Antibody contacts with a Clostridioides difficile ribosomal protein

This site posed a problem of mixed chemistry. Lysines and glutamates lay close together on one helix, so a charged group drawn to one could be repelled by its neighbour, while hydrophobic side chains and a strand's backbone lay nearby. The target was a ribosomal protein from Clostridioides difficile, and the binder was an antibody Fv. All structures and outcomes here were model predictions, untested by experiment.

Target sequence: MSGDDSTLLDLKKGKVNLILIAEDASNNTKKLFKDKSTFRNIPYLFFSTKEEIGFAIGKSPRAVVGIKDENFSKKIIELIEI

Starting Fv: VH: DVQLVESGGGLVQPGGSRKLSCSASGFTFSDSSMHWVRQAPEKGLEWVAYIIRRGRGDYYADTVKGRFTISRDDPKNTLFLQMTSLRSEDTAMYYCVRIHITRDDRQSWFWGQGTTLTVSS VL: DIVMTQATSSVPVTPGESVSISCRSSKSLLYSDGKNDLYWFLQRPGQSPQLLIYRASNRASGVPDRFSGSGSGTAFTLTISRLEAEDVGVYYCMQRKLVRYTFGAGTKLELK

Numbering is sequential along each chain, not by an antibody scheme. Antibody residues are marked heavy-chain or light-chain. Each mutant was built on and compared with the incumbent, the best design up to that point, beginning with the starting Fv.

Heavy-chain Y59L+R103W lowered predicted affinity sharply. In CDR-H2, Y59 had hydrogen-bonded to the backbone of target N41 and rested against N41, I42 and P43, whereas R103 in CDR-H3 only grazed target I82. The mutant could not be placed reliably. Losing the tyrosine's ring and hydroxyl was a plausible cause, but the two mutations were not separated.

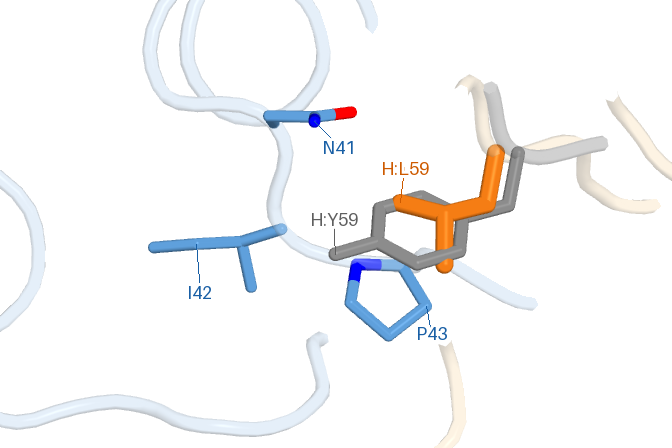
Heavy-chain Y59L near target N41, I42 and P43, with the old side chain gray, the new one orange and target residues blue. In every panel, a dashed line is a polar contact in that particular model; the text goes by what most predictions agree on, which may be fewer bonds.

Light-chain D37H was predicted to bind far worse. This CDR-L1 aspartate had formed a salt bridge with target K74 while lying near the like-charged E78. No dependable binding mode emerged with histidine, suggesting that the attraction had mattered more than the repulsion.

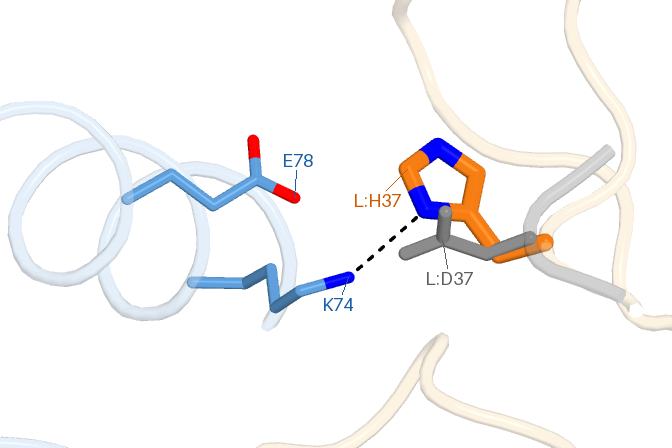
Light-chain D37H beside target K74 and E78.

With heavy-chain G57L, predicted affinity fell steeply. The CDR-H2 glycine had only brushed target Y44, and the mutant's position was uncertain. Heavy-chain R56 and D58 on either side both bonded to the target, so a side chain here may have crowded the strand or disturbed a loop shape that needed glycine.

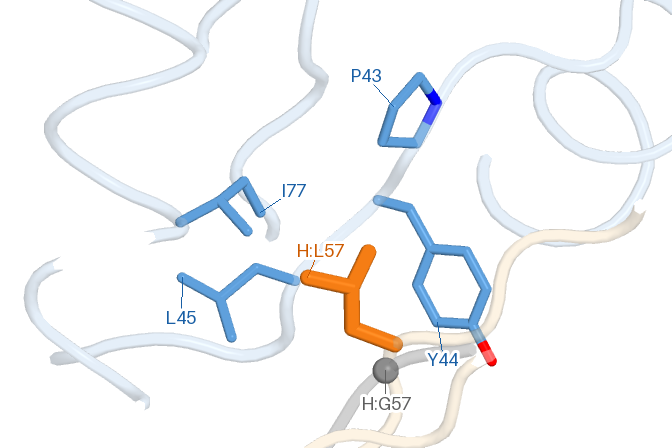
Heavy-chain G57L laid onto the earlier design's pose, with target P43, Y44, L45 and I77.

Light-chain K97L was expected to be a much weaker binder. The CDR-L3 lysine had made only glancing contact with target N71 and K74, yet the model could not settle on a complex without it. The contacts did not explain so large a loss.

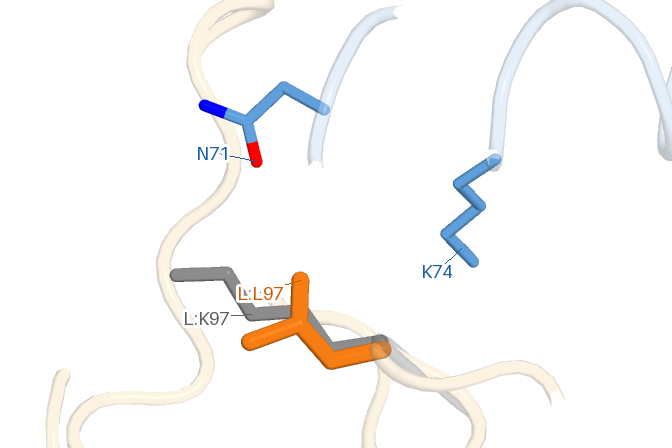
Light-chain K97L near target N71 and K74.

Light-chain D37W was predicted to be harmful, though less so than histidine had been. Tryptophan likewise had no negative charge to offer target K74, and the geometry of the complex was left unresolved.

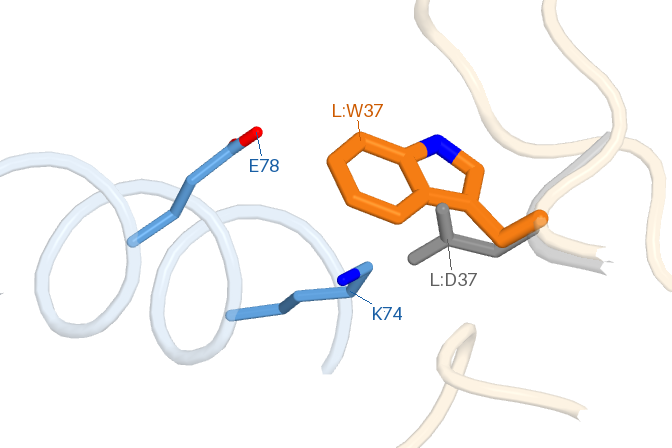
Light-chain D37W beside target K74 and E78.

Heavy-chain G57F was predicted to bind worse, and it gave no trustworthy arrangement against the target's Y44 strand. Phenylalanine cost less than the smaller leucine, so bulk alone did not account for the losses. Both results fitted a preference for glycine.

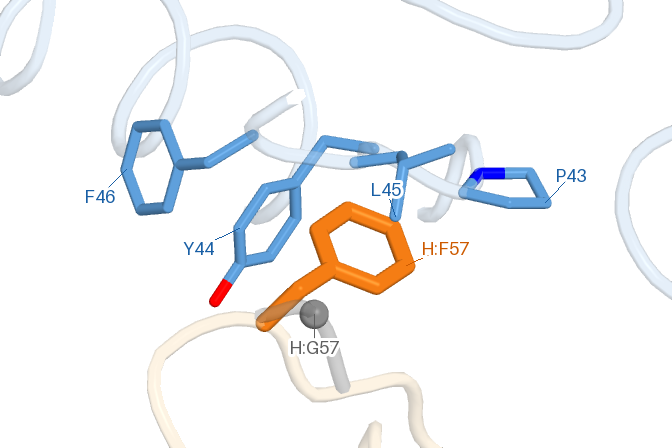
Heavy-chain G57F laid onto the earlier design's pose, with target P43, Y44, L45 and F46.

Light-chain L98W left predicted affinity about the same. The CDR-L3 leucine had lain against target E70, while tryptophan reached N17, L18, P43, S73, K74 and I77. An unfavorable approach to target K74 also passed from light-chain R96 to light-chain R55. The position evidently had room for a large ring, but wider contact brought no clear benefit, and leucine stayed.

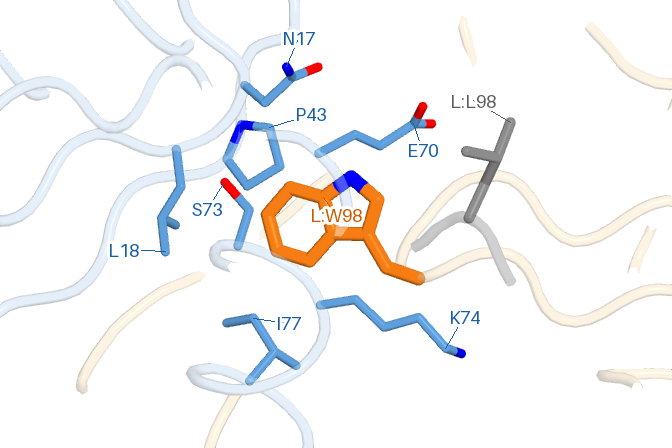
Light-chain L98W among target N17, L18, P43, E70, S73, K74 and I77.

Light-chain Y31E caused a large fall in predicted affinity. The CDR-L1 tyrosine had leaned on target N71 and K74, and the mutant found no convincing fit. Although glutamate could in principle pair with the lysine, this spot seemed to need the ring's broad surface more than another charge.

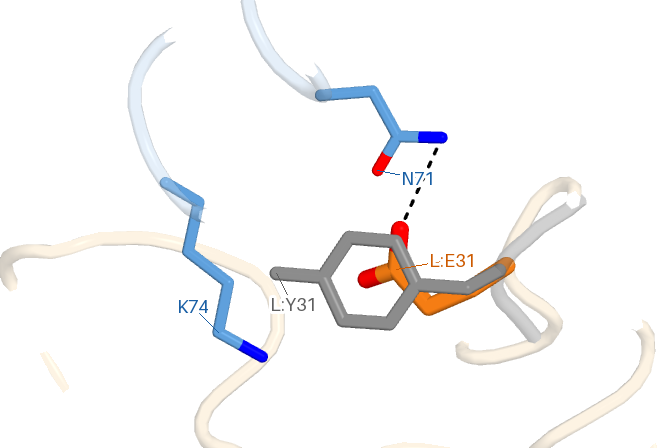
Light-chain Y31E near target N71 and K74.

Light-chain D37F was expected to be a weaker binder, and its placement was unreliable. Like histidine and tryptophan, phenylalanine exchanged the partner of target K74 for a ring. The lost charge or the added bulk could have been responsible.

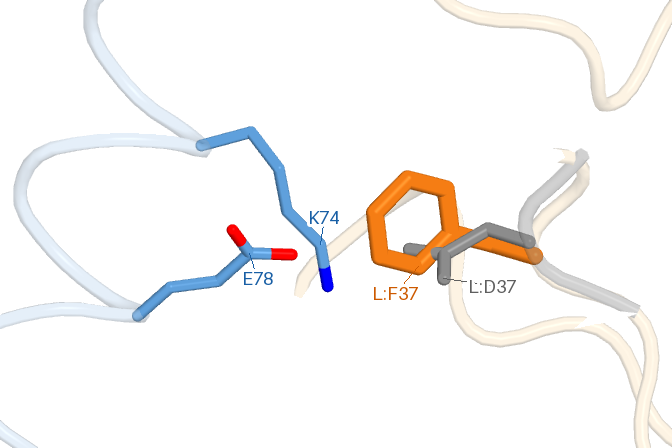
Light-chain D37F beside target K74 and E78.

For light-chain D37L+R96M, predicted affinity dropped heavily. Besides the bridge from D37 to target K74, the pair removed the one from R96 in CDR-L3 to target E81. R96 had also hydrogen-bonded through its backbone to K74, despite their like charges. No credible complex resulted. Greasy side chains probably suited this charged helix poorly, though the blame could not be divided.

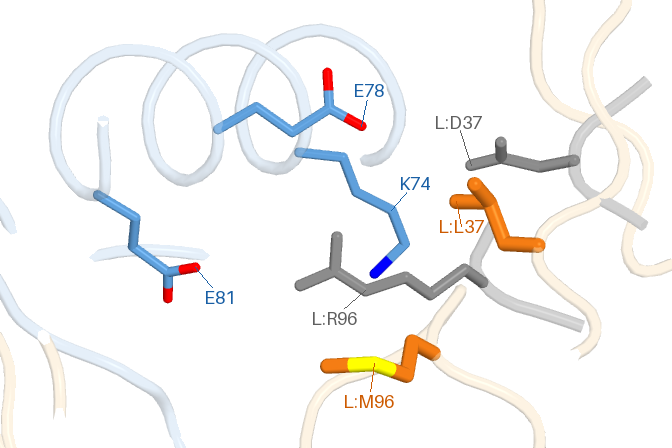
Light-chain D37L+R96M with target K74, E78 and E81.

Heavy-chain I101R raised predicted affinity greatly. The CDR-H3 isoleucine had touched only target I82. Arginine lay along E78, hydrogen-bonded to its backbone and formed salt bridges with E78 and E81, so its length and charge appeared well matched to the helix's acidic end. Elsewhere, heavy-chain Y50 gained a hydrogen bond and packing with target E81. Heavy-chain D58 gained a bridge to target K34 but stopped packing against Y44, and heavy-chain Y59 let go of target N41. This mutant became the incumbent.

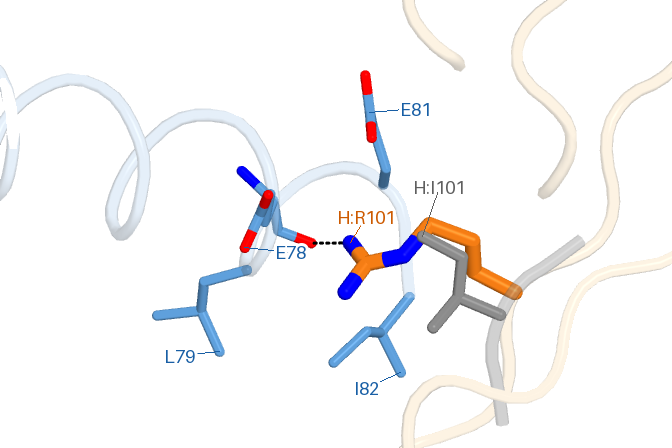
Heavy-chain I101R with target E78, L79, E81 and I82.

Light-chain S32H was predicted to bind much worse. In the incumbent, this CDR-L1 serine had hydrogen-bonded to target N71 through both backbone and side chain. The histidine mutant could not be positioned with any certainty, perhaps because a ring did not fit so close to the asparagine.

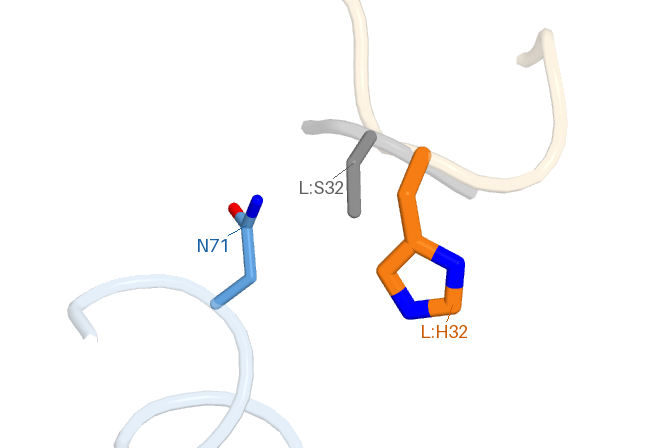
Light-chain S32H beside target N71.

Heavy-chain D58I + light-chain R96Y was predicted to be very harmful. D58 had bridged to target K34 and hydrogen-bonded to Y44, and R96 had bridged to target E81. Neither replacement carried a charge, and no well-defined complex formed in the model. The loss of either salt bridge, or both, could have explained the result.

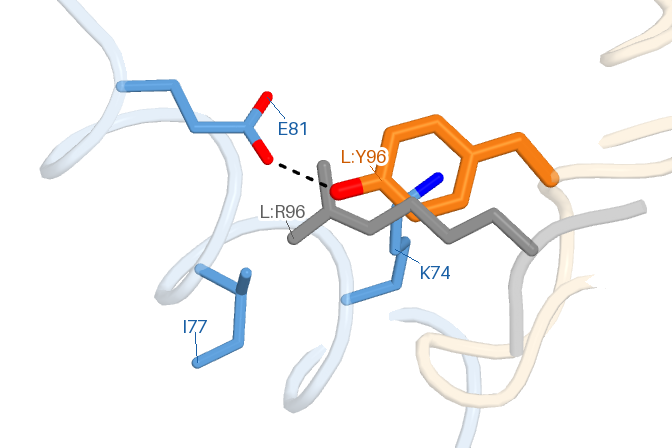
Light-chain R96Y with target K74, I77 and E81.

Heavy-chain S33N + light-chain S32G was expected to be a stronger binder. In CDR-H1, S33 had hardly reached target E81, whereas the longer asparagine pressed against it and hydrogen-bonded to its backbone. Heavy-chain Y50 lost its packing there. Light-chain G32 kept the backbone bond to target N71, so the serine hydroxyl appeared dispensable, and the histidine result looked more like a problem of size. Neither mutation could be credited alone, and both passed into the new incumbent.

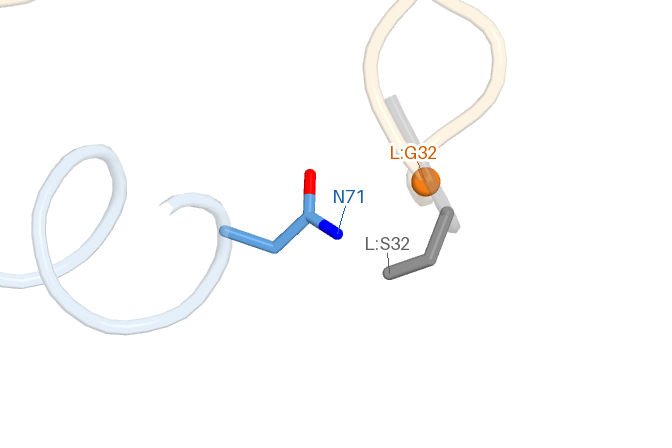
Light-chain S32G beside target N71.

Light-chain R100F was predicted to be helpful. The CDR-L3 arginine had merely skimmed target N41, while phenylalanine settled against N41 and P43. A flat ring is a good partner for proline, and it probably covered this uncharged patch better than a flexible cation. The mutation was carried forward.

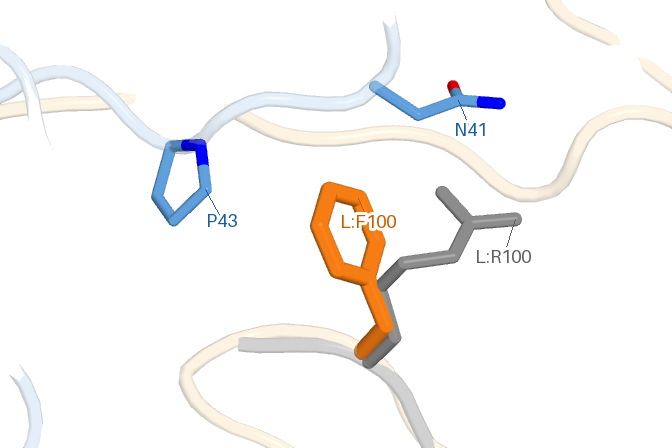
Light-chain R100F against target N41 and P43.

Predicted affinity fell with light-chain K97H+V99L. H97 made a hydrogen bond to target E70, which the lysine had scarcely touched, and light-chain K27 gained a salt bridge to it. L99 met target P43 and I77, as valine had. However, heavy-chain N33 lost its packing with target E81, heavy-chain R53 its packing with I82, and heavy-chain K65 its bond to the F39 backbone. The local gains may have shifted the Fv at the heavy chain's expense, and the pair was dropped.

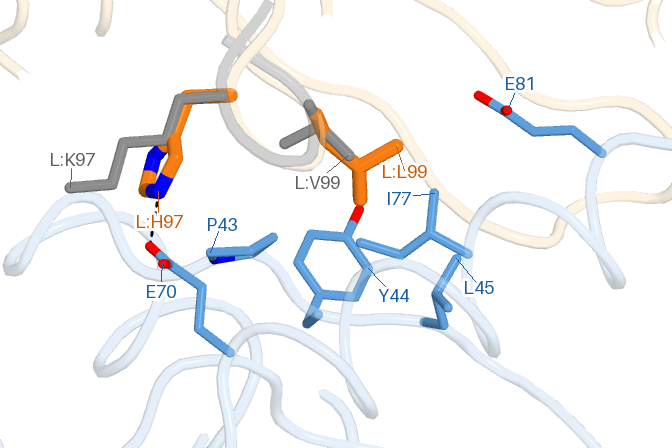
Light-chain K97H+V99L with target P43, Y44, L45, E70, I77 and E81.

Light-chain D33N was predicted to be harmless, with no real gain. In the incumbent, this CDR-L1 aspartate had bridged to target K74 while sitting near E78. Asparagine had little contact with K74, but light-chain D37 took over the bridge, which probably compensated. The aspartate was retained.

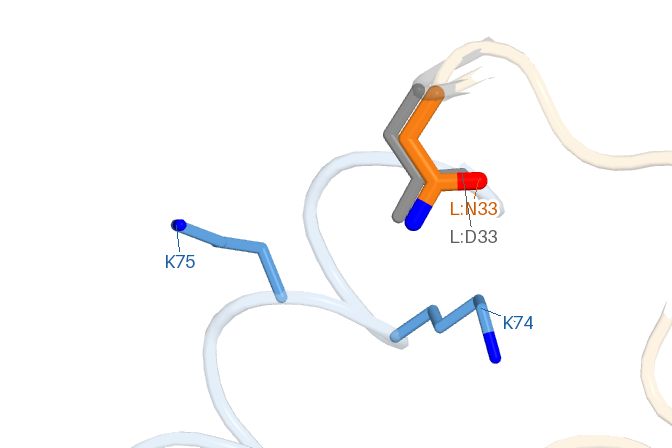
Light-chain D33N near target K74 and K75.

Heavy-chain I99Q made little difference to predicted affinity. The CDR-H3 isoleucine had no consistent contact with the target, and glutamine only just reached target E81. The position seemed too peripheral for a polar group to help, and the incumbent stood.

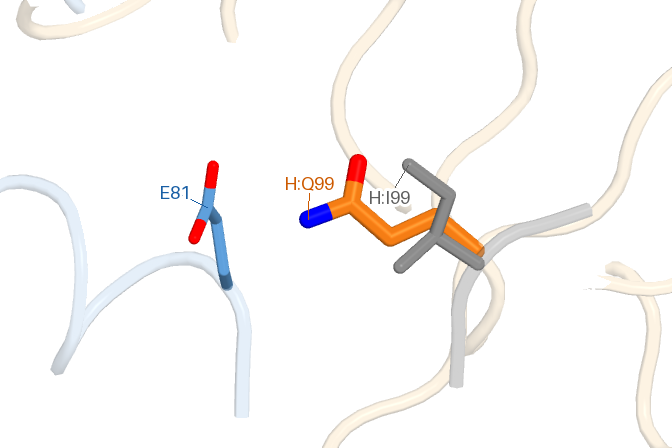
Heavy-chain I99Q near target E81.

The best design overall carried heavy-chain S33N+I101R and light-chain S32G+R100F. It was predicted to bind far better than the starting Fv, and its interface was modelled with confidence.

Final Fv: VH: DVQLVESGGGLVQPGGSRKLSCSASGFTFSDSNMHWVRQAPEKGLEWVAYIIRRGRGDYYADTVKGRFTISRDDPKNTLFLQMTSLRSEDTAMYYCVRIHRTRDDRQSWFWGQGTTLTVSS VL: DIVMTQATSSVPVTPGESVSISCRSSKSLLYGDGKNDLYWFLQRPGQSPQLLIYRASNRASGVPDRFSGSGSGTAFTLTISRLEAEDVGVYYCMQRKLVFYTFGAGTKLELK

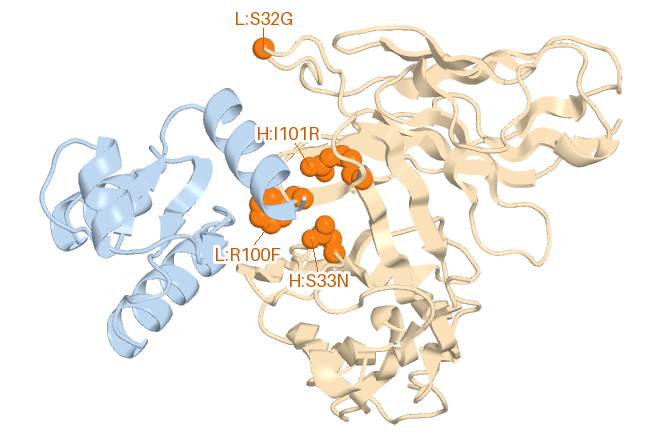
The final complex, with the target pale blue, the binder pale orange and side chains that differ from the start as orange spheres.

The predictions favored positive charge and hydrogen-bond donors at the acidic end of the target helix, around E78 and E81. Arginine at heavy-chain 101 gave the largest gain, and the final design supported it with heavy-chain N33 and Y50 and light-chain R55 and R96. Heavy-chain R53 bonded to the backbone of target I80 and I82. Further back along the helix, target K74 was best served by a nearby aspartate, from light-chain 33 or 37, and by the ring of light-chain Y31. A small residue at light-chain 32 suited target N71.

Along the target strand, the models favored keeping heavy-chain R56, G57, D58 and Y59, which together supplied backbone bonds to Y44 and F46 and salt bridges to E23 and K34. The patch around target P43 and I77 suited hydrophobic side chains, namely light-chain L98, V99 and F100. The changes to avoid were bulk at heavy-chain 57 or light-chain 32, rings at light-chain 37, an acid at light-chain 31, leucine at light-chain 97, and paired swaps of salt-bridging residues for uncharged ones. Extra contacts alone did not ensure higher predicted affinity, particularly when others were lost elsewhere.